A nanobody against ribosomal protein L33

Our target is the bacterial 50S ribosomal protein L33, a small component of the large ribosomal subunit. The site we are looking at lies mostly on beta strands, with a few loop residues, and mixes aromatic side chains with lysines and arginines.

Here is the target: MIEFYDVKSRSKVKVPEANIVKKKTTRKTKSGATQTRYQFVAEYNGMKLFKFINEETFNKATDIKEGK

And here is the starting nanobody: ELQLVESGGGLVQAGGSLTVSCAASGFLGDIIFWGWSRQAPGKERELVAGIFDDGRIYYADTVKGRFTISRDNAKNTLYLQMNSLKPEDTAMYYCARLDYDSSTDEQKIYWGQGTQVTVSG

Predicted starting complex, target first:
């Protein structure tokens, strides 16, 4: 179970890993450096919930499918 | 600390239009969600509209086609254009923002103090 903030119910909710995908995106900063962002994305009560995570958490989450 | 200040509320006749604004200032993290909730007397606060990190926009069924949410990144301001207003839209309108702070690896929800919208008729 992973905790997200659900803006609709204004509360923290726990979502099973089976209903979560992990996501890695890359962008360039103004200085030209590459920035990598990691997220968990969940479906809950008809809404997508997002949570930023660090690289360590992304790599350790082997039971969570990677999305695109 | 991130601060949110709502403005633009007021009294308007049914069928009229009104735009409310939410200005953000202070520390700005990565935006996860920025949107509007409302609370009518005797009712629970409900989510009205919002913009997510990936650009998706949410509208409650009760406001679809009448309300338009937008933001101006240069001004750090969120807008809610409300058209075809009904007495049922009468509520305190609260700006809410969920931010991620990479320096602390934490998410925080921020609320404004609200702006009153009253629809008569």
């Amino acid at each position: 179970m992973i905790e997200f903030y659900d803006v609709k119910s204004r509360s923290k909710v726990k979502v099973p890993e089976a209903n979560i995908v992990k996501k890695k995106t890359t962008r360039k900063t103004k200085s030209g450096a590459t920035q990598t962002r990691y997220q968990f994305v969940a479906e809950y009560n008809g809404m997508k919930l997002f949570k930023f995570i660090n690289e360590e958490t992304f790599n350790k989450a082997t039971d969570i499918k990677e999305g695109k | 600390e991130l601060q949110l200040v709502e403005s633009g509320g007021g009294l308007v006749q049914a069928g009229g239009s009104l735009t409310v604004s939410c200005a953000a200032s202070g520390f700005l993290g990565d935006i996860i969600f920025w949107g509007w909730s409302r609370q009518a007397p005797g009712k629970e606060r409900e989510l009205v509209a919002g913009i997510f990190d990936d650009g998706r926009i949410y509208y409650a069924d009760t406001v679809k086609g009448r309300f338009t949410i937008s933001r101006d990144n240069a001004k750090n301001t969120l807008y809610l254009q409300m058209n075809s207003l009904k007495p049922e839209d009468t509520a305190m309108y609260y700006c809410a923002r969920l931010d991620y702070d990479s320096s602390t690896d934490e998410q925080k929800i921020y609320w404004g103090q609200g702006t009153q919208v009253t629809v008569s008729g």

Every structure and every outcome you will meet is a computational prediction, and none has been measured. Residues are numbered sequentially along each chain, without an antibody numbering scheme.

At the outset, the binder's CDR1 lies against target Val7, Phe50 and Phe52. CDR2 reaches target Arg37, Gln39, Met47, Lys48 and Phe50, CDR3 meets target Tyr5, Phe52 and Asn54, and the framework touches target Lys8 and Arg10. Notice that both chains have a Phe52. Each step makes one mutation in the binder and compares it with the parent sequence, meaning the best design so far.

1. Grafting Leu98Arg onto the parent sequence loosens its predicted grip on the target. The CDR3 leucine rests against target Tyr5, whereas the arginine cannot be placed with confidence. A charged group may be a poor substitute for that nonpolar contact, but we have no reliable geometry to tell us. We keep the leucine.

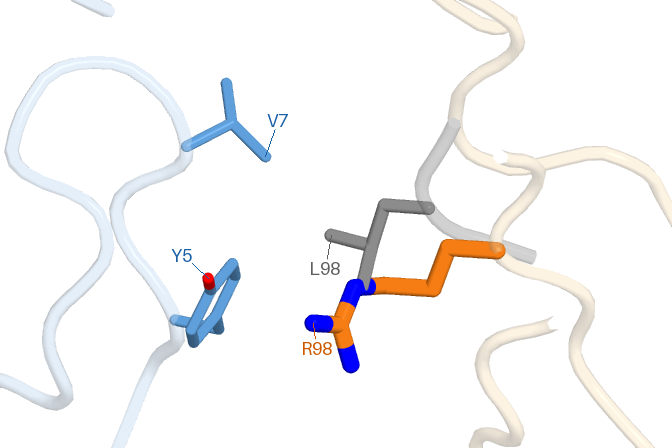
Leu98Arg near target Tyr5 and Val7, with the old side chain gray, the new one orange and target residues blue, as in all close-ups. Dashes in these pictures mark polar contacts in a single prediction; only those that persist from model to model count as bonds in the text.

2. Introducing Asp53Phe is expected to raise binding. In CDR2, the aspartate makes a salt bridge with target Arg37 and a hydrogen bond to Gln39. The phenylalanine trades these for packing against target Thr25, Gln39, Phe50 and Phe52, while binder Asp30 picks up contact with target Arg37. Covering this partly aromatic patch is apparently worth more than the polar pairings. This becomes the parent sequence.

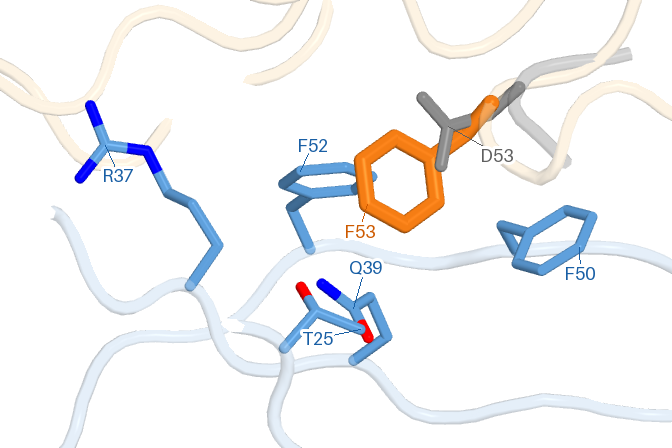
Asp53Phe among target Thr25, Arg37, Gln39, Phe50 and Phe52.

3. After Tyr100Arg, the predicted affinity is lower. Either side chain at this CDR3 position lies against target Phe52, but a ring probably suits that partner better, and arginine brings positive charge to an already basic surface. Binder Phe53 also loses touch with target Thr25. The tyrosine stays.

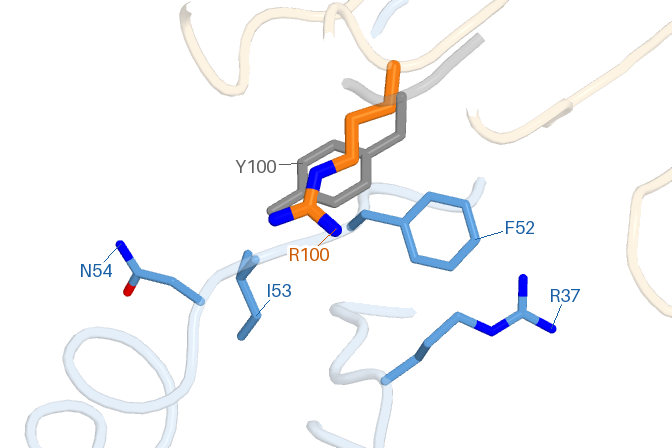
Tyr100Arg beside target Arg37, Phe52, Ile53 and Asn54.

4. The thing to know about Ile32Tyr is that it weakens the modelled interaction. The CDR1 isoleucine touches target Phe52. Tyrosine retains that contact, adds target Phe50 and hydrogen bonds to its backbone. However, the binder's own Phe52 comes away from target Met47 and Phe50, so the larger ring may be crowding a neighbour. We leave it behind.

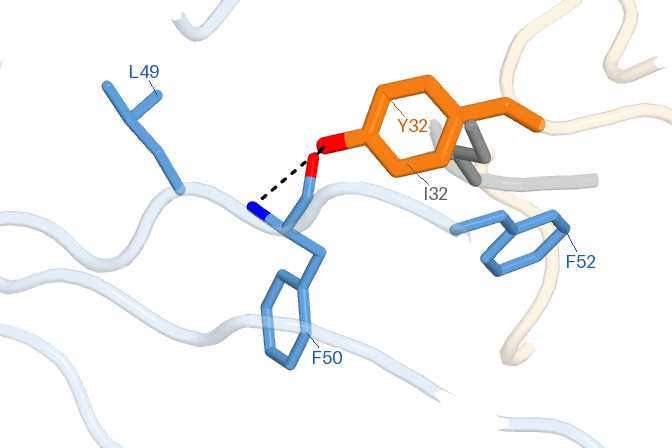
Ile32Tyr with target Leu49, Phe50 and Phe52.

5. With Phe53Gln in place, predicted binding falls. Glutamine hydrogen bonds to target Gln39 and still touches Phe50, but gives up the ring's contacts with target Thr25 and Phe52. Together with the original aspartate, this suggests that broad nonpolar packing counts for more here than a hydrogen bond. Phenylalanine remains.

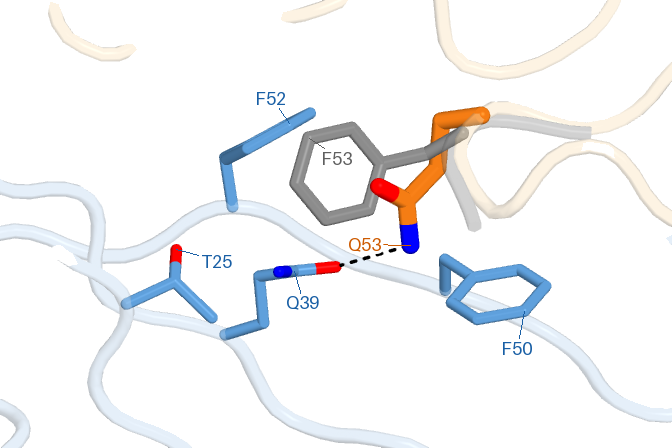
Phe53Gln among target Thr25, Gln39, Phe50 and Phe52.

6. Ile32Ser seems to diminish the computed affinity. Where isoleucine sits against target Phe52, the small, polar serine only grazes it, probably leaving the ring less well covered. Binder Asp54 also loses a salt bridge to target Lys48. We stay with isoleucine.

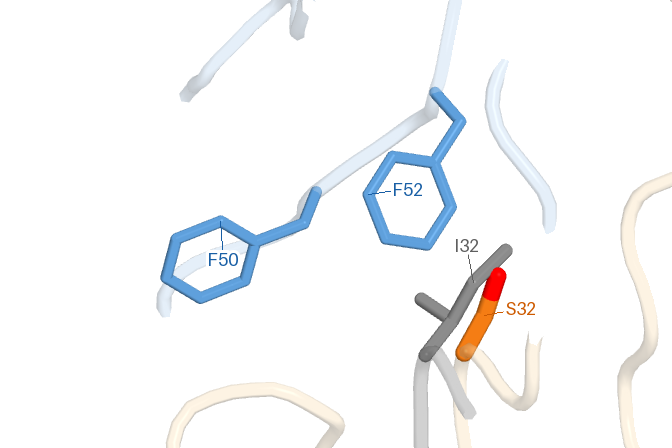
Ile32Ser next to target Phe50 and Phe52.

7. Putting Asp105Leu into the parent sequence loosens its modelled hold on the target. This CDR3 aspartate both touches target Asn54 and hydrogen bonds to it. Leucine preserves the touch, but its side chain has nothing to offer an amide as a hydrogen bond partner, which plausibly explains the loss. The aspartate is retained.

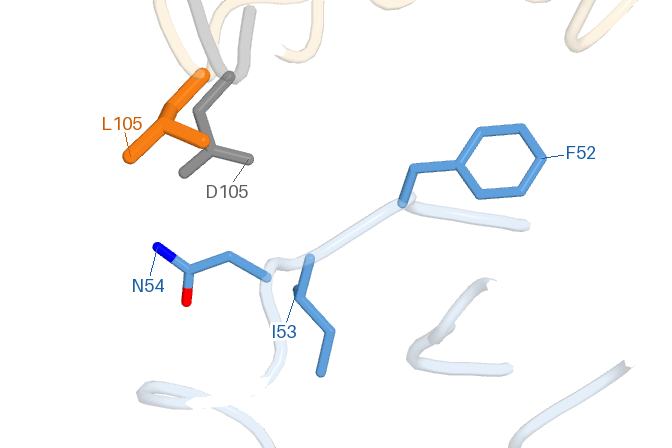
Asp105Leu near target Phe52, Ile53 and Asn54.

8. Introducing Gln107Asn is predicted to raise binding. The CDR3 glutamine lies against target Lys51 and hydrogen bonds to the backbone of target Phe52. Asparagine, one methylene shorter, keeps both and also packs against that phenylalanine. The closer fit seems to outweigh losing the contact of binder Phe53 with target Thr25 and the salt bridge from binder Asp54 to target Lys48. We carry Asn107 forward.

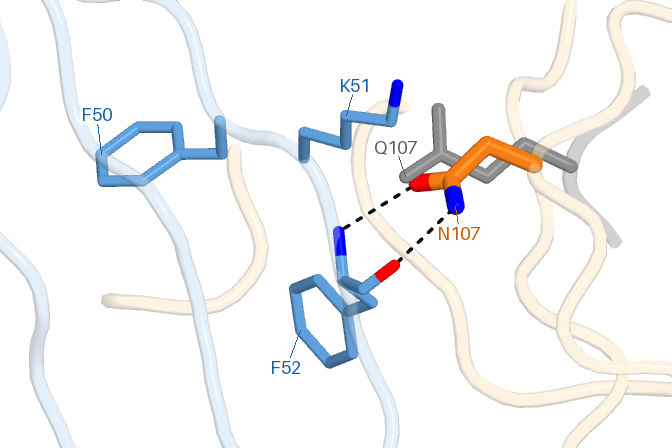
Gln107Asn alongside target Phe50, Lys51 and Phe52.

9. After Arg56Tyr, the computed affinity is higher. The CDR2 arginine leans on target Lys48 and hydrogen bonds to its backbone, while tyrosine makes no lasting contact at all. So why the gain? Binder Asp54 recovers its salt bridge with target Lys48, and binder Asp30 forms one with target Arg27. Removing a positive charge beside the lysine may free it for its acidic partner. Tyr56 joins the parent sequence.

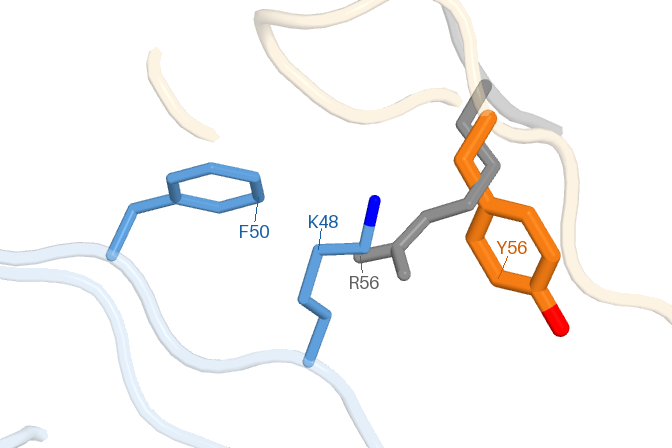
Arg56Tyr near target Lys48 and Phe50.

10. The thing to know about Phe52Glu is that it leaves the predicted interaction about where it was. The binder's CDR2 ring contacts target Val7, Met47 and Phe50. Glutamate instead lies against target Lys48 and Phe50 and hydrogen bonds to the lysine's backbone. It looks like a roughly even trade, and the parent sequence keeps phenylalanine.

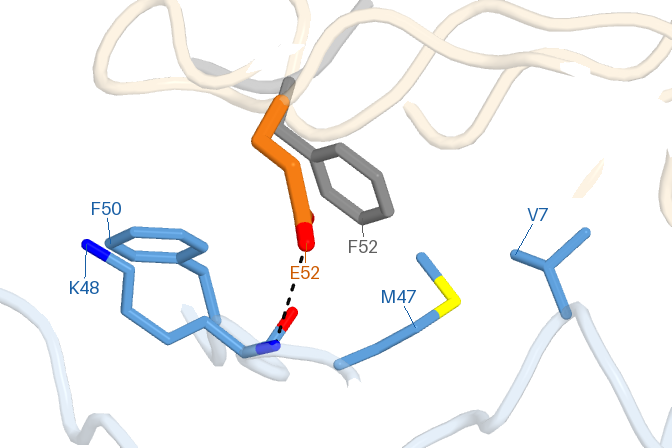
Binder Phe52Glu with target Val7, Met47, Lys48 and Phe50.

11. With Asn107Tyr in place, modelled binding falls sharply. Tyrosine keeps target Lys51, reaches Phe4 and Tyr5, and hydrogen bonds to the backbone of target Phe50. But it abandons both of asparagine's contacts with target Phe52, and binder Asp30 loses target Arg27 and Arg37. The bulky ring probably disturbs the wider fit, so asparagine stays.

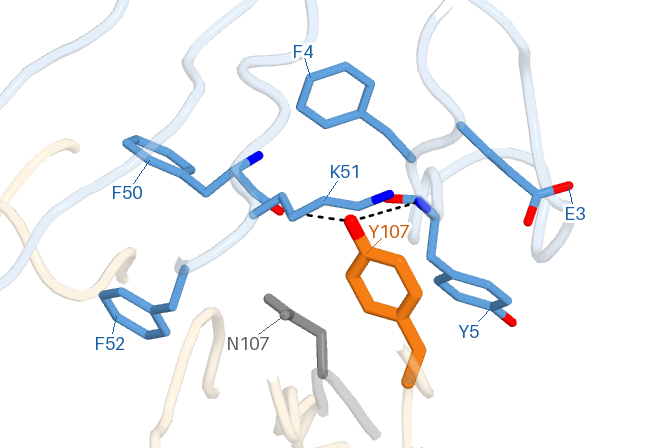
Asn107Tyr among target Phe4, Tyr5, Phe50, Lys51 and Phe52.

12. Asn107Gln seems to diminish predicted affinity greatly. Returning to glutamine preserves the hydrogen bond to target Phe52 but removes the packing against it, and binder Asp105 loses its hydrogen bond to the backbone of target Asn54. As in step 8, side-chain length appears to matter, and we keep the shorter amide.

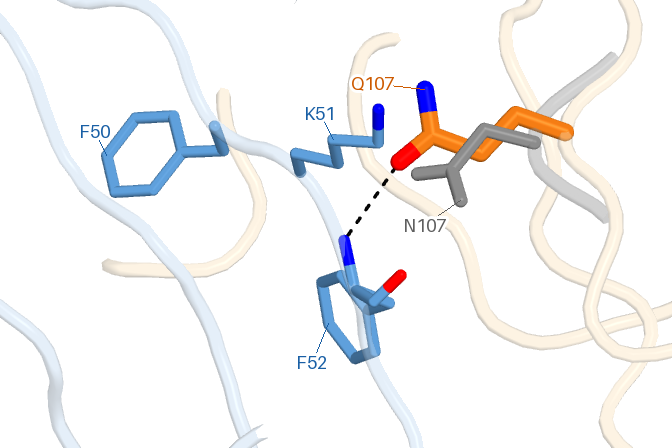
Asn107Gln beside target Phe50, Lys51 and Phe52.

13. Grafting Tyr100Lys onto the parent sequence loosens its predicted grip severely. By now the tyrosine rests on both Arg37 and Phe52 of the target, and lysine holds only the latter. Binder Asp105 again loses its backbone bond to target Asn54. As with arginine, a flexible cation seems a poor replacement for this ring, and we pass it over.

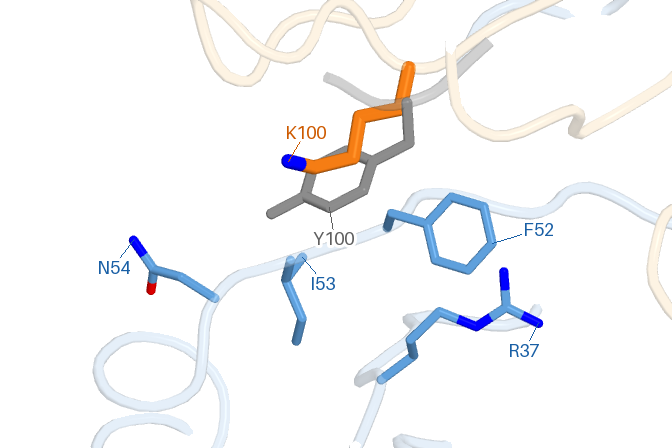
Tyr100Lys with target Arg37, Phe52, Ile53 and Asn54.

14. Introducing Ile32Met is expected to lower binding a great deal. Methionine spreads across target Phe50, Lys51 and Phe52, where isoleucine touches only the last. Yet the salt bridges from binder Asp30 to target Arg27 and from binder Asp54 to target Lys48 both disappear. The longer chain may win its contacts at its neighbours' expense. Isoleucine keeps its place.

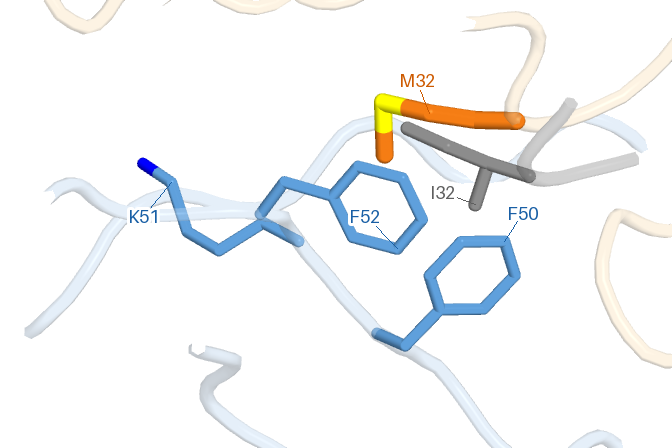
Ile32Met alongside target Phe50, Lys51 and Phe52.

15. After Phe33Tyr, the predicted affinity is about the same. Either ring at this CDR1 position sits against target Val7, and the other contacts are unchanged. The added hydroxyl appears to be tolerated without finding a partner, so the parent sequence stands.

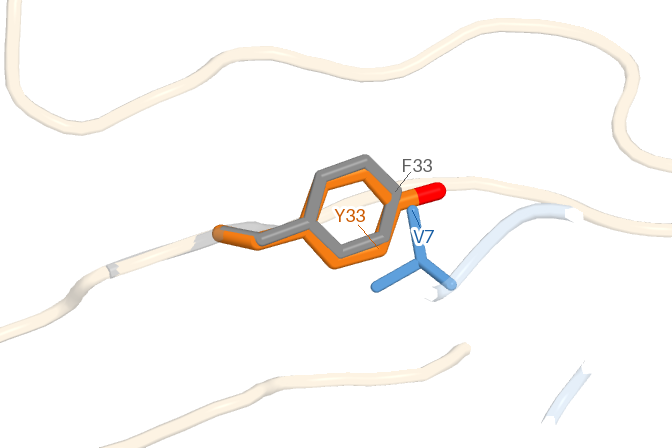
Phe33Tyr next to target Val7.

16. The thing to know about Tyr100His is that it greatly weakens the computed interaction. Histidine still meets target Phe52 but misses Arg37, and binder Asp105 loses both hydrogen bonds to target Asn54. Since histidine is usually neutral, positive charge alone is unlikely to explain the losses at this position. Tyrosine's size and shape probably matter, and we retain it.

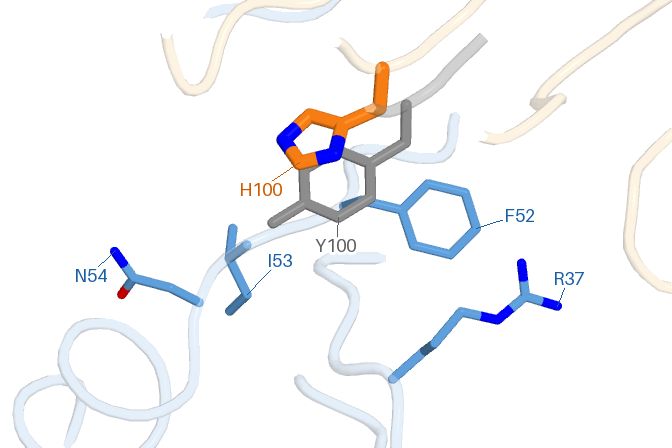
Tyr100His near target Arg37, Phe52, Ile53 and Asn54.

17. With Phe33His in place, predicted binding falls. Contact with target Val7 survives, but a smaller, more polar ring is presumably a poorer match for valine than phenylalanine or tyrosine. Among the shifts elsewhere, binder Asp30 lets go of target Arg27 and Arg37. The mutation is set aside.

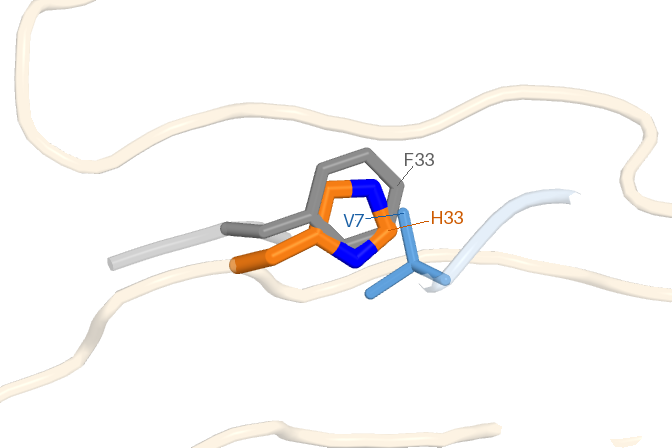
Phe33His beside target Val7.

18. Ile109Ser seems to diminish the modelled affinity. Both residues at this CDR3 position touch target Tyr5, although serine offers the ring much less nonpolar surface, a likely reason for the drop. Framework Arg45 of the binder also loses a backbone hydrogen bond with target Arg10. We keep isoleucine.

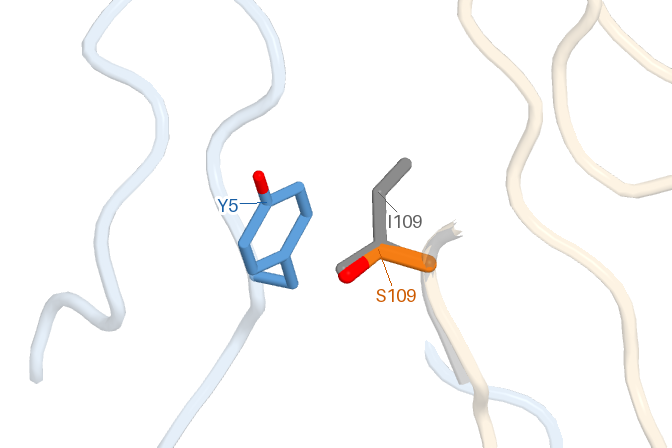
Ile109Ser next to target Tyr5.

19. Grafting Asp54Ser onto the parent sequence loosens its predicted hold. The CDR2 aspartate forms a salt bridge with target Lys48 and rests against Phe50, while serine maintains no contact with the target. The bridge from binder Asp30 to target Arg27 goes too. Charge and reach probably both contribute, and the aspartate stays.

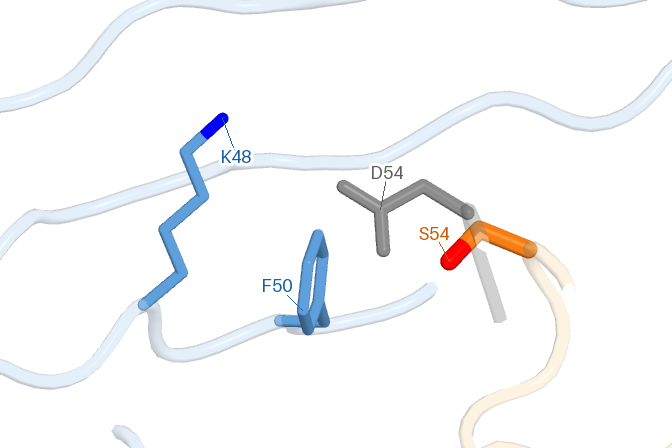
Asp54Ser near target Lys48 and Phe50.

The best design of the series therefore carries Asp53Phe/Arg56Tyr/Gln107Asn. It is predicted to bind far better than the start, and its interface is modelled with confidence.

Here is its sequence: ELQLVESGGGLVQAGGSLTVSCAASGFLGDIIFWGWSRQAPGKERELVAGIFFDGYIYYADTVKGRFTISRDNAKNTLYLQMNSLKPEDTAMYYCARLDYDSSTDENKIYWGQGTQVTVSG

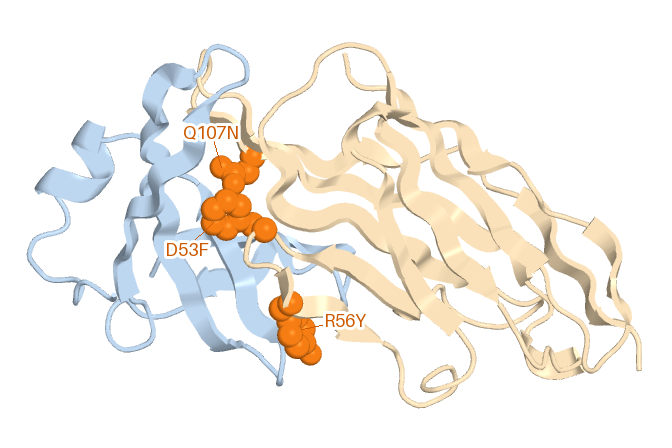
The whole final complex, with the target pale blue, the binder pale orange and the side chains of Asp53Phe/Arg56Tyr/Gln107Asn as orange spheres.

So what does this target want? The predictions favor a close fit around its Phe52, supplied by binder Ile32, Phe53, Tyr100 and Asn107. That means a medium, branched hydrophobic side chain at 32, large aromatic rings at 53 and 100, and a short amide at 107 that packs while hydrogen bonding to the target backbone. They also favor nonpolar cover for target Tyr5, from binder Leu98 and Ile109, and for target Val7, from phenylalanine or tyrosine at binder position 33.

Around that core, the predictions favor acidic partners. Binder Asp54 pairs with target Lys48, and binder Asp105 hydrogen bonds to target Asn54. Binder Asp30 bridges to target Arg27 and Arg37, although no mutation tests it directly. Binder position 52 is more forgiving, accepting glutamate about as well as phenylalanine.

What the predictions disfavor in the binder is positive charge at 56, 98 or 100, histidine at 33 or 100, serine at 32, 54 or 109, and leucine at 105. They also argue against longer or bulkier side chains at 32 and 107, even ones that touch more of the target, so judge each mutation by what happens to its neighbours' contacts as well as its own.